# Reshaping a minibinder against a RelE/ParE family toxin

A phenylalanine is the lone aromatic residue in a site otherwise built largely from aliphatic and charged side chains. It belongs to our target, a bacterial RelE/ParE family toxin of a type II toxin-antitoxin system. Every structure and binding outcome here is computed rather than measured.

Target sequence: MTYQIIVRPEAAREIQDAFDWYEEKSEGLGLEFLRAADACLAGIKRSPLASPIVHEQIRRALLRRFPYALFYLVQAESIIVLACFHVKRHPVDWMRRIQAKPGL

Starting minibinder: MAKKIYKELKKIQKEIIKQLLENNGKATIKATLSDGTKIDLEVEAEVEDVKKGELEPKKVKLESKIPRHLLMFLLGFKDYSQ

The two are predicted to dock like this:
């Protein structure tokens, strides 16, 4: 079965914010971050249930080379990307953000 | 090489936005990046969304093989779907 990937608006904004931050540090670095995010999404699509659950049904997958993680749910035929957070972000902050949207 | 490609992609993204605003929500891009990547892309979006700085494509027709992460950049990070 092939899952559709759905990126919530908040997650898309977080990915764009990270991209912008890296581009401000070095031109082209944001594009490398985006490549890592896309590779992470491809891995999630390939093995949706392999990533550890971090809260309720929400799973976390780490990006390679960048200290960010994607948070997602697996539903019927869809993978719902809820958030993209820096790994050092305080757990209370990202838990509150994720818990505030129990569905789509 | 990533730096040069990024600059080329920024110019293309600006052209997409310009065409969407000028052509009632329709844009067509045919270009070849300096690494040989061919872009042959048709995009439709709501003009009012684009005016707000929110690119949310309604329809995308792709006639070339473009790396997915470059397509994500060009289309505003909002559509990771197939």
């Amino acid at each position: 079965m092939t899952y559709q990937i759905i990126v919530r608006p908040e997650a898309a904004r977080e990915i764009q914010d990270a991209f912008d931050w890296y581009e401000e540090k070095s031109e082209g670095l944001g594009l490398e971050f985006l490549r890592a995010a896309d590779a992470c999404l491809a891995g999630i699509k390939r093995s949706p249930l392999a990533s550890p659950i971090v809260h309720e049904q929400i799973r976390r997958a780490l990006l390679r080379r960048f200290p960010y993680a994607l948070f997602y749910l697996v539903q019927a035929e869809s993978i719902i990307v809820l958030a993209c957070f820096h790994v050092k972000r305080h757990p209370v902050d990202w838990m509150r953000r994720i818990q505030a949207k129990p569905g789509l | 090489m990533a730096k040069k490609i990024y600059k080329e992609l920024k110019k293309i993204q600006k052209e997409i936005i310009k065409q969407l605003l000028e052509n009632n929500g329709k844009a067509t891009i045919k270009a070849t990046l300096s690494d040989g990547t061919k872009i042959d892309l048709e995009v439709e979006a709501e003009v009012e969304d684009v005016k707000k700085g929110e690119l949310e494509p309604k329809k995308v027709k792709l006639e070339s093989k473009i790396p997915r992460h470059l397509l994500m950049f060009l289309l505003g990070f909002k559509d990771y779907s197939q």

The binder's first helix sets Y6 against target F19, E23 and E27. From its third helix, R68 forms a salt bridge with target D38, H69 meets target L34 and R35, and F73 touches target F19. The best design so far is called the incumbent.

## Round 1

In the Y6R, E56K, M72L and F77P variant, predicted recognition is poorer than in the starting design. Two rings that touch target F19, binder Y6 and F77, disappear together. No reliable pose emerges, and no single substitution can be blamed.

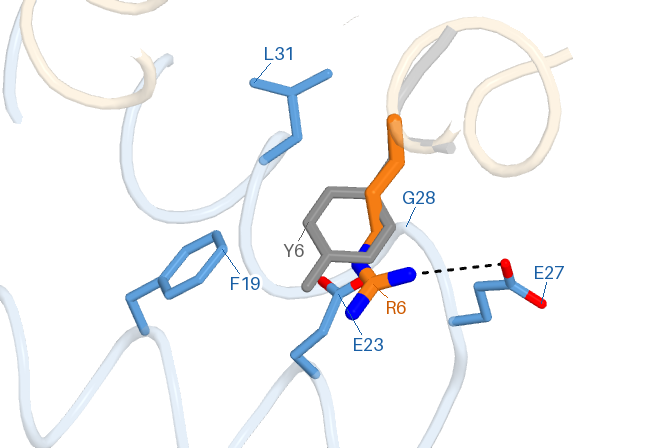
Y6R near target F19, E23 and E27, with the old side chain gray, the new one orange and target residues blue. Throughout, dashed lines are the polar contacts of just the one model drawn; the text follows the consensus of the predictions, so the two can differ.

## Round 2

Following K7H, H69E, F77Y and Y80V, the binder is expected to bind less tightly. Binder K7 supplies a salt bridge to target E27, and E69 would bring negative charge near target D38. Either change could hurt, but the variant's placement is uncertain.

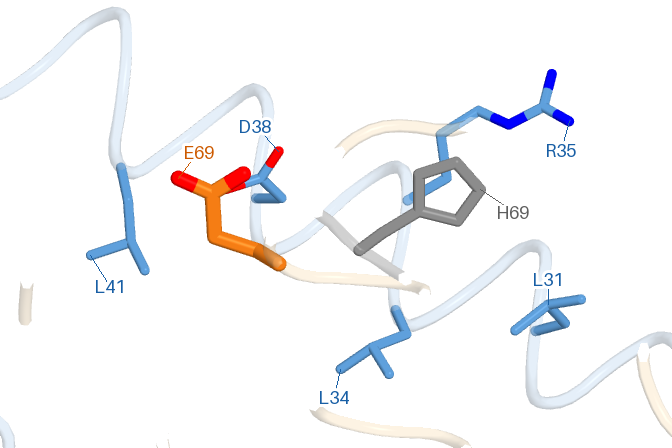
H69E, laid onto the earlier pose, near target L34, R35 and D38.

## Round 3

The binder is altered by Y6K alone, and its modelled grip loosens. Lysine might seem suited to target E23 and E27, yet no dependable pose results. The tyrosine's packing probably matters more than added positive charge.

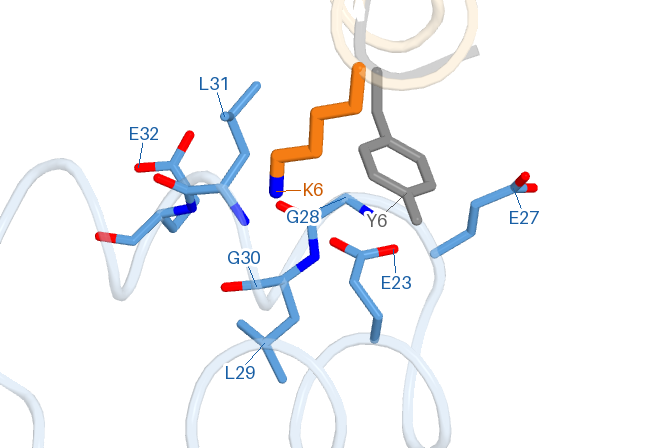
Y6K, laid onto the earlier pose, near target E23, E27 and L31.

## Round 4

In the M72Y, F77P and S81D variant, predicted recognition improves, and all three substitutions carry forward. Binder residue 72 leaves target D38 for I15 and L34, plausibly better company for a largely nonpolar side chain. In the following loop, P77 trades target F19 and L34 for A12 and I15, keeping Q16. Binder D81 makes no lasting contact.

The pose also shifts, giving binder Y6 a hydrogen bond to target E23, and the H69 backbone one to target D38. Credit belongs to the combination.

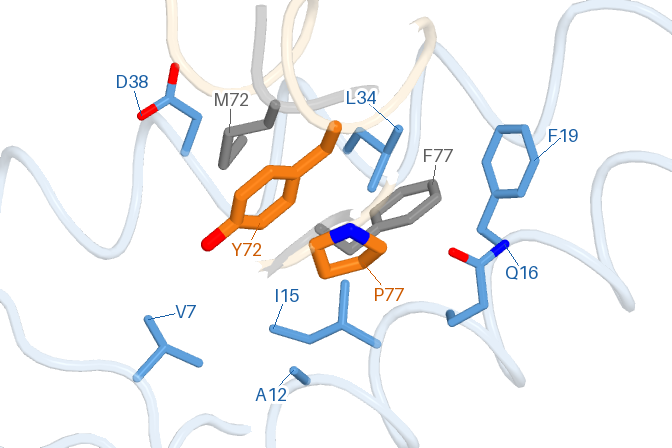
F77P and M72Y among target A12, I15, Q16 and L34.

## Round 5

Following D79P, the binder is predicted to bind far less tightly. Its loop residue D79 rests against target I6 and hydrogen-bonds to the backbone of target V7. Proline's side chain cannot make that bond, which may be why this variant finds no convincing pose.

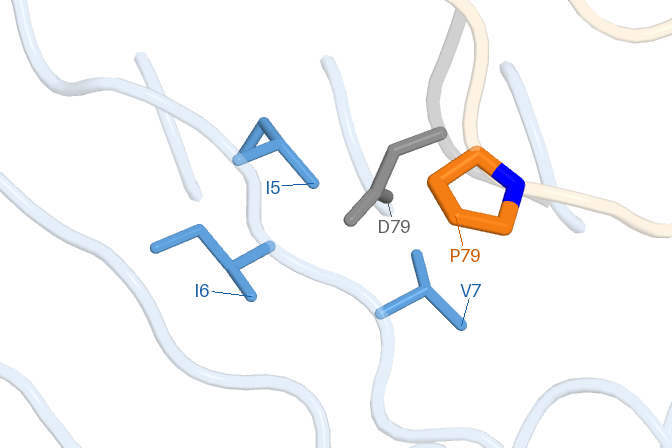
D79P, laid onto the earlier pose, beside target I5, I6 and V7.

## Round 6

The binder takes Y6H, Y72L, F73A and G76S, and its computed grip loosens sharply. Three large rings shrink or vanish, including binder F73, which covers target F19 and L31. Lost packing is a reasonable guess, though there is no trustworthy pose to inspect.

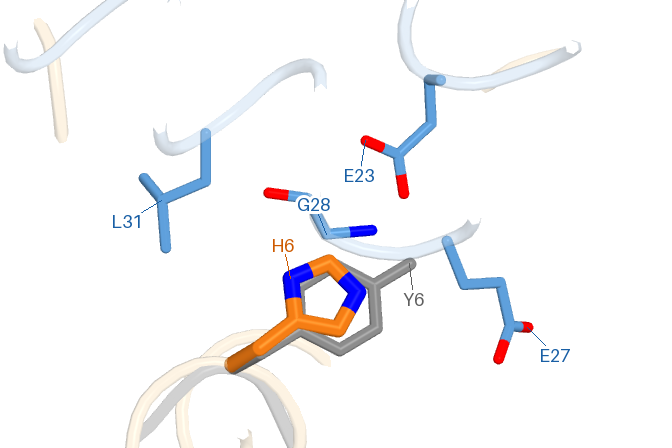
Y6H, laid onto the earlier pose, near target E23, E27 and L31.

## Round 7

In the Y6I, P67L, R68M and D79F variant, predicted recognition is far poorer than in the incumbent. Nonpolar side chains replace the polar partners of target E23, D38 and the V7 backbone. The pose is unresolved, and these effects cannot be separated.

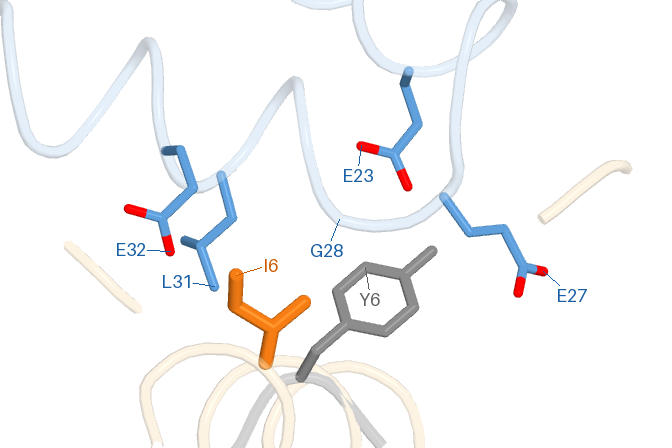
Y6I, laid onto the earlier pose, near target E23, E27 and L31.

## Round 8

Following D79K, much weaker binding is expected. Lysine reverses the charge and its side chain cannot accept a hydrogen bond. Placement again becomes uncertain, suggesting that this incumbent depends on the aspartate's link to the target's V7 backbone.

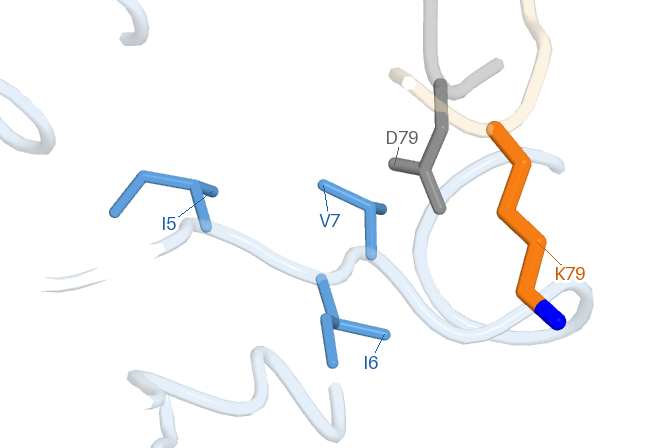
D79K beside target I5, I6 and V7.

## Round 9

The binder is altered by A2K, K38V, Y72W and D79P. Its predicted grip tightens, making it the incumbent. W72 keeps target I15 and L34 while reaching V7 and L41. Binder P79 rests on target V7 without the old hydrogen bond, and binder K2 and V38 make no steady contact.

D79P was very costly alone, so context matters. The larger indole's hydrophobic reach may compensate, although no variant isolates it.

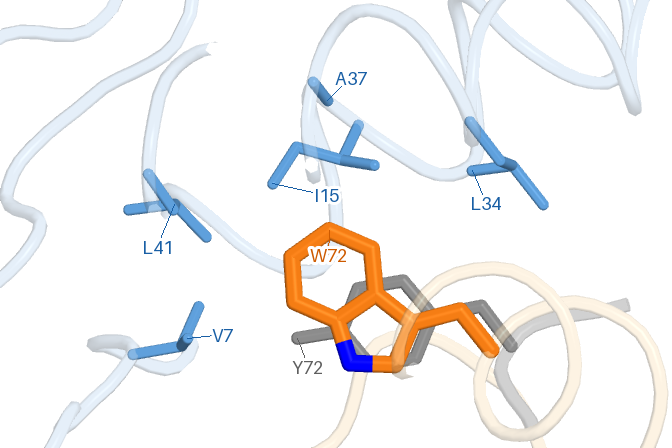
Y72W among target V7, I15, L34 and L41.

## Round 10

In the Y6R, L9K and Q82N variant, modelled recognition is poorer. In a shifted pose, binder R6 forms salt bridges with target D20 and E24, K9 gives up leucine's contact with target L31, and N82 grazes target K45. Binder H69 also loses its hydrogen bonds to target D38. The new charge pairs apparently do not repay the losses.

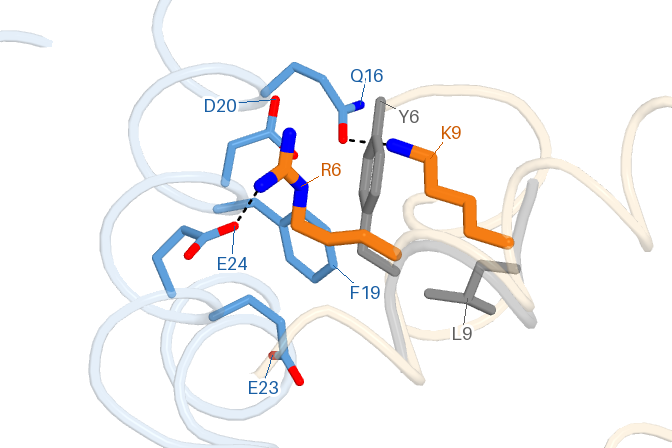
Y6R and L9K near target F19, D20 and E24, with the old binder laid onto the new pose.

## Round 11

Following K2A and H69Y, the binder is predicted to bind more tightly, and both substitutions stay. Y69 spreads across target L31, L34, R35 and D38, losing histidine's side-chain hydrogen bond to D38 but keeping the backbone one. Broader packing is a plausible cause, though it is not tested apart from K2A, which has no steady contact.

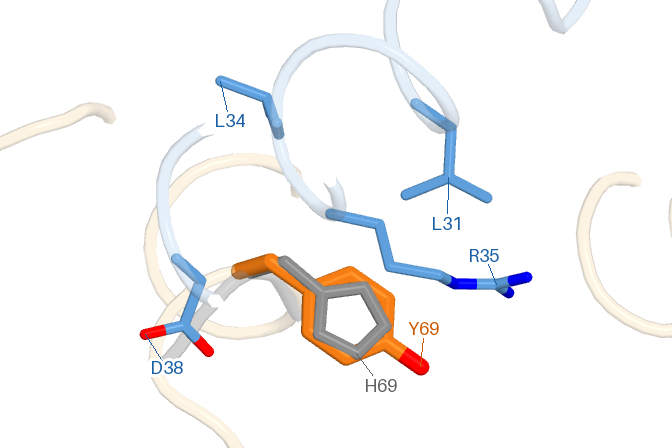
H69Y against target L31, L34, R35 and D38.

## Round 12

The binder takes A2H and R68Y, and its modelled grip loosens greatly. Where arginine forms a salt bridge with target D38, tyrosine only brushes it. The pose shifts, and binder P77 leaves target I15 and Q16. With binder H2 making no steady contact, the lost charge pair is the likelier cause.

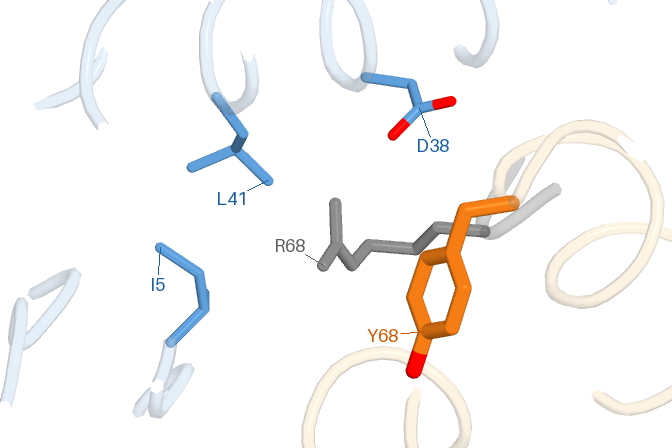
R68Y near target I5, D38 and L41.

## Round 13

In the P77F variant, predicted recognition is poorer than in the incumbent. Phenylalanine regains target F19 and L34 but abandons A12 and I15, while the hydrogen bonds from binder Y6 and the Y69 backbone disappear. This reversion isolates proline's value: its compact ring probably lets the rest of the interface seat better.

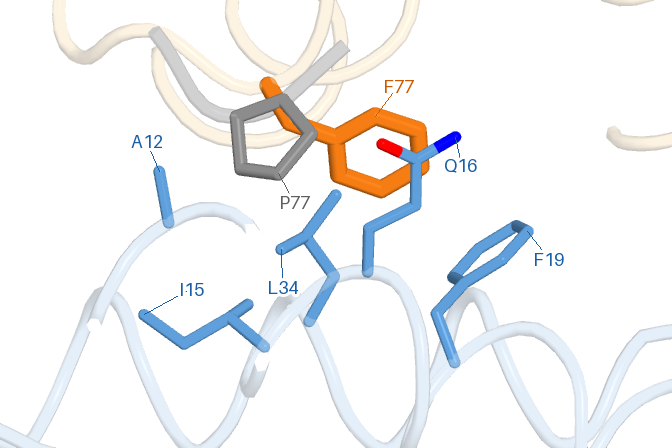
P77F among target A12, I15, Q16, F19 and L34.

## Round 14

Following A2N, R68Y, Y69I and P79V, far weaker binding is predicted. Both binder residues that hold target D38 change at once. Losing R68's charge and Y69's ring could explain the result, but the variant cannot be placed reliably.

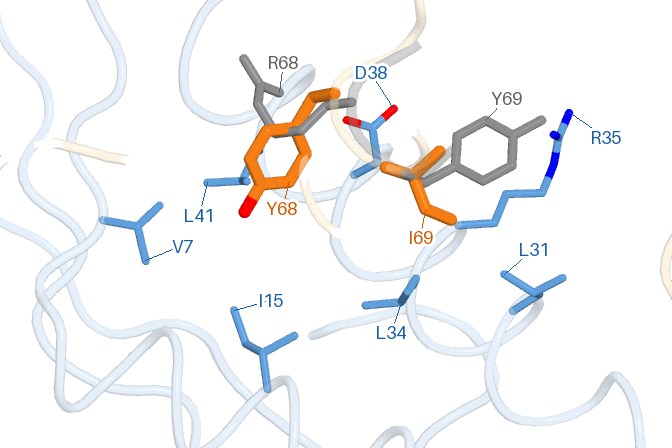
Y69I and R68Y near target L34, R35, D38 and L41.

## Round 15

The binder is altered by A2K alone. Its computed grip tightens, and the lysine is kept. Neither side chain at this first-helix position touches the target consistently, so the contacts do not explain the gain.

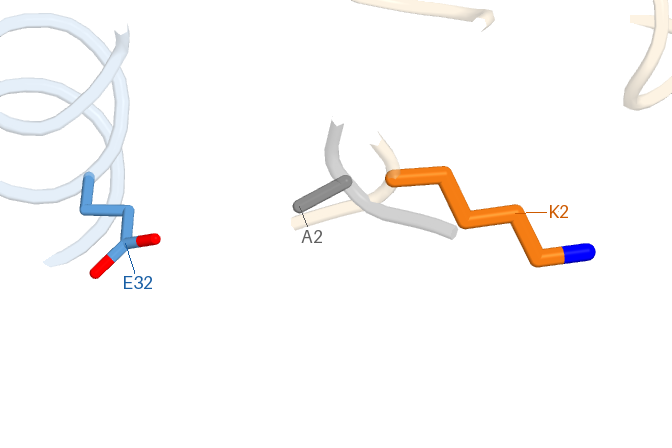
A2K with target E32.

## Round 16

In the Y6R variant, predicted recognition is poorer. Binder R6 and K10 both form salt bridges with target E27, but tyrosine's hydrogen bond to target E23 and its packing against E23 and L31 are gone. As with lysine, complementary charge seems a poor substitute for a ring bearing a hydroxyl.

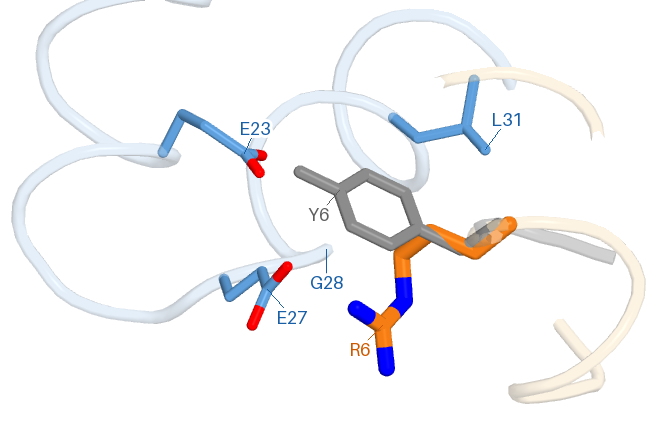
Y6R near target E23, E27, G28 and L31.

## Round 17

Following K78Q, the binder is expected to bind more tightly and becomes the incumbent. Q78 itself only grazes target V7. However, binder P79 gains a backbone-to-backbone hydrogen bond with that valine, W72 regains contact with it, and R68 reaches target L41. The benefit looks indirect, perhaps from the loop settling against the target strand.

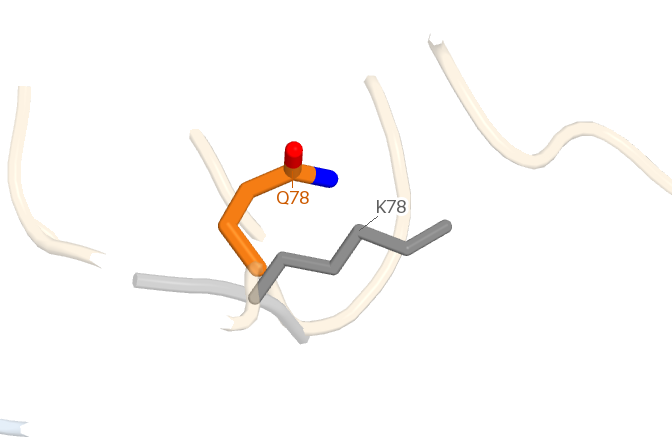
K78Q, with no target residue close enough to draw.

## What the target wants

The round 17 design is the best overall, with far better predicted binding than the start. It carries A2K, K38V, H69Y, M72W, F77P, K78Q, D79P and S81D.

Final sequence: MKKKIYKELKKIQKEIIKQLLENNGKATIKATLSDGTVIDLEVEAEVEDVKKGELEPKKVKLESKIPRYLLWFLLGPQPYDQ

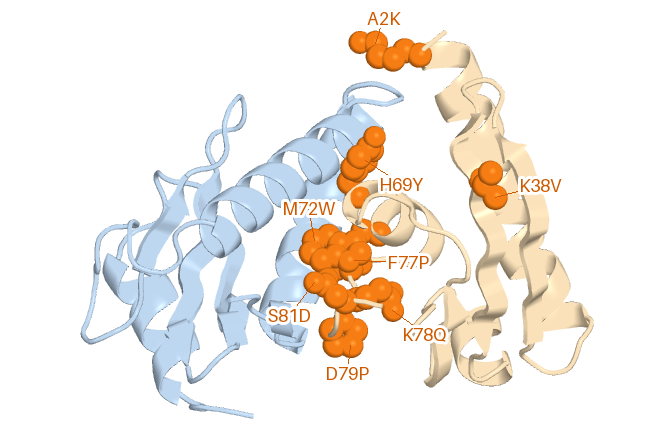
The final complex, with the target pale blue, the binder pale orange and side chains that differ from the start as orange spheres.

The predictions favor a third helix that combines a charge pair with broad aromatic packing. Binder R68 pairs with target D38, Y69 lies along the same target helix, W72 reaches target V7, I15, L34 and L41, and F73 covers target F19 and L31. These preferences are inferred from combined substitutions.

Single substitutions support binder Y6, hydrogen-bonded to target E23, and compact P77 against target A12, I15 and Q16. They also support binder K2 and Q78, despite little direct contact. The loop appears to benefit from a hydrogen bond to the target's V7 backbone, made first by D79's side chain and finally by P79's backbone.

The predictions argue against trading binder Y6 for a positive charge, removing the charge at 68, or restoring phenylalanine at 77. They also advise against judging position 79 in isolation, since proline fares badly there in one design and belongs to the best in another.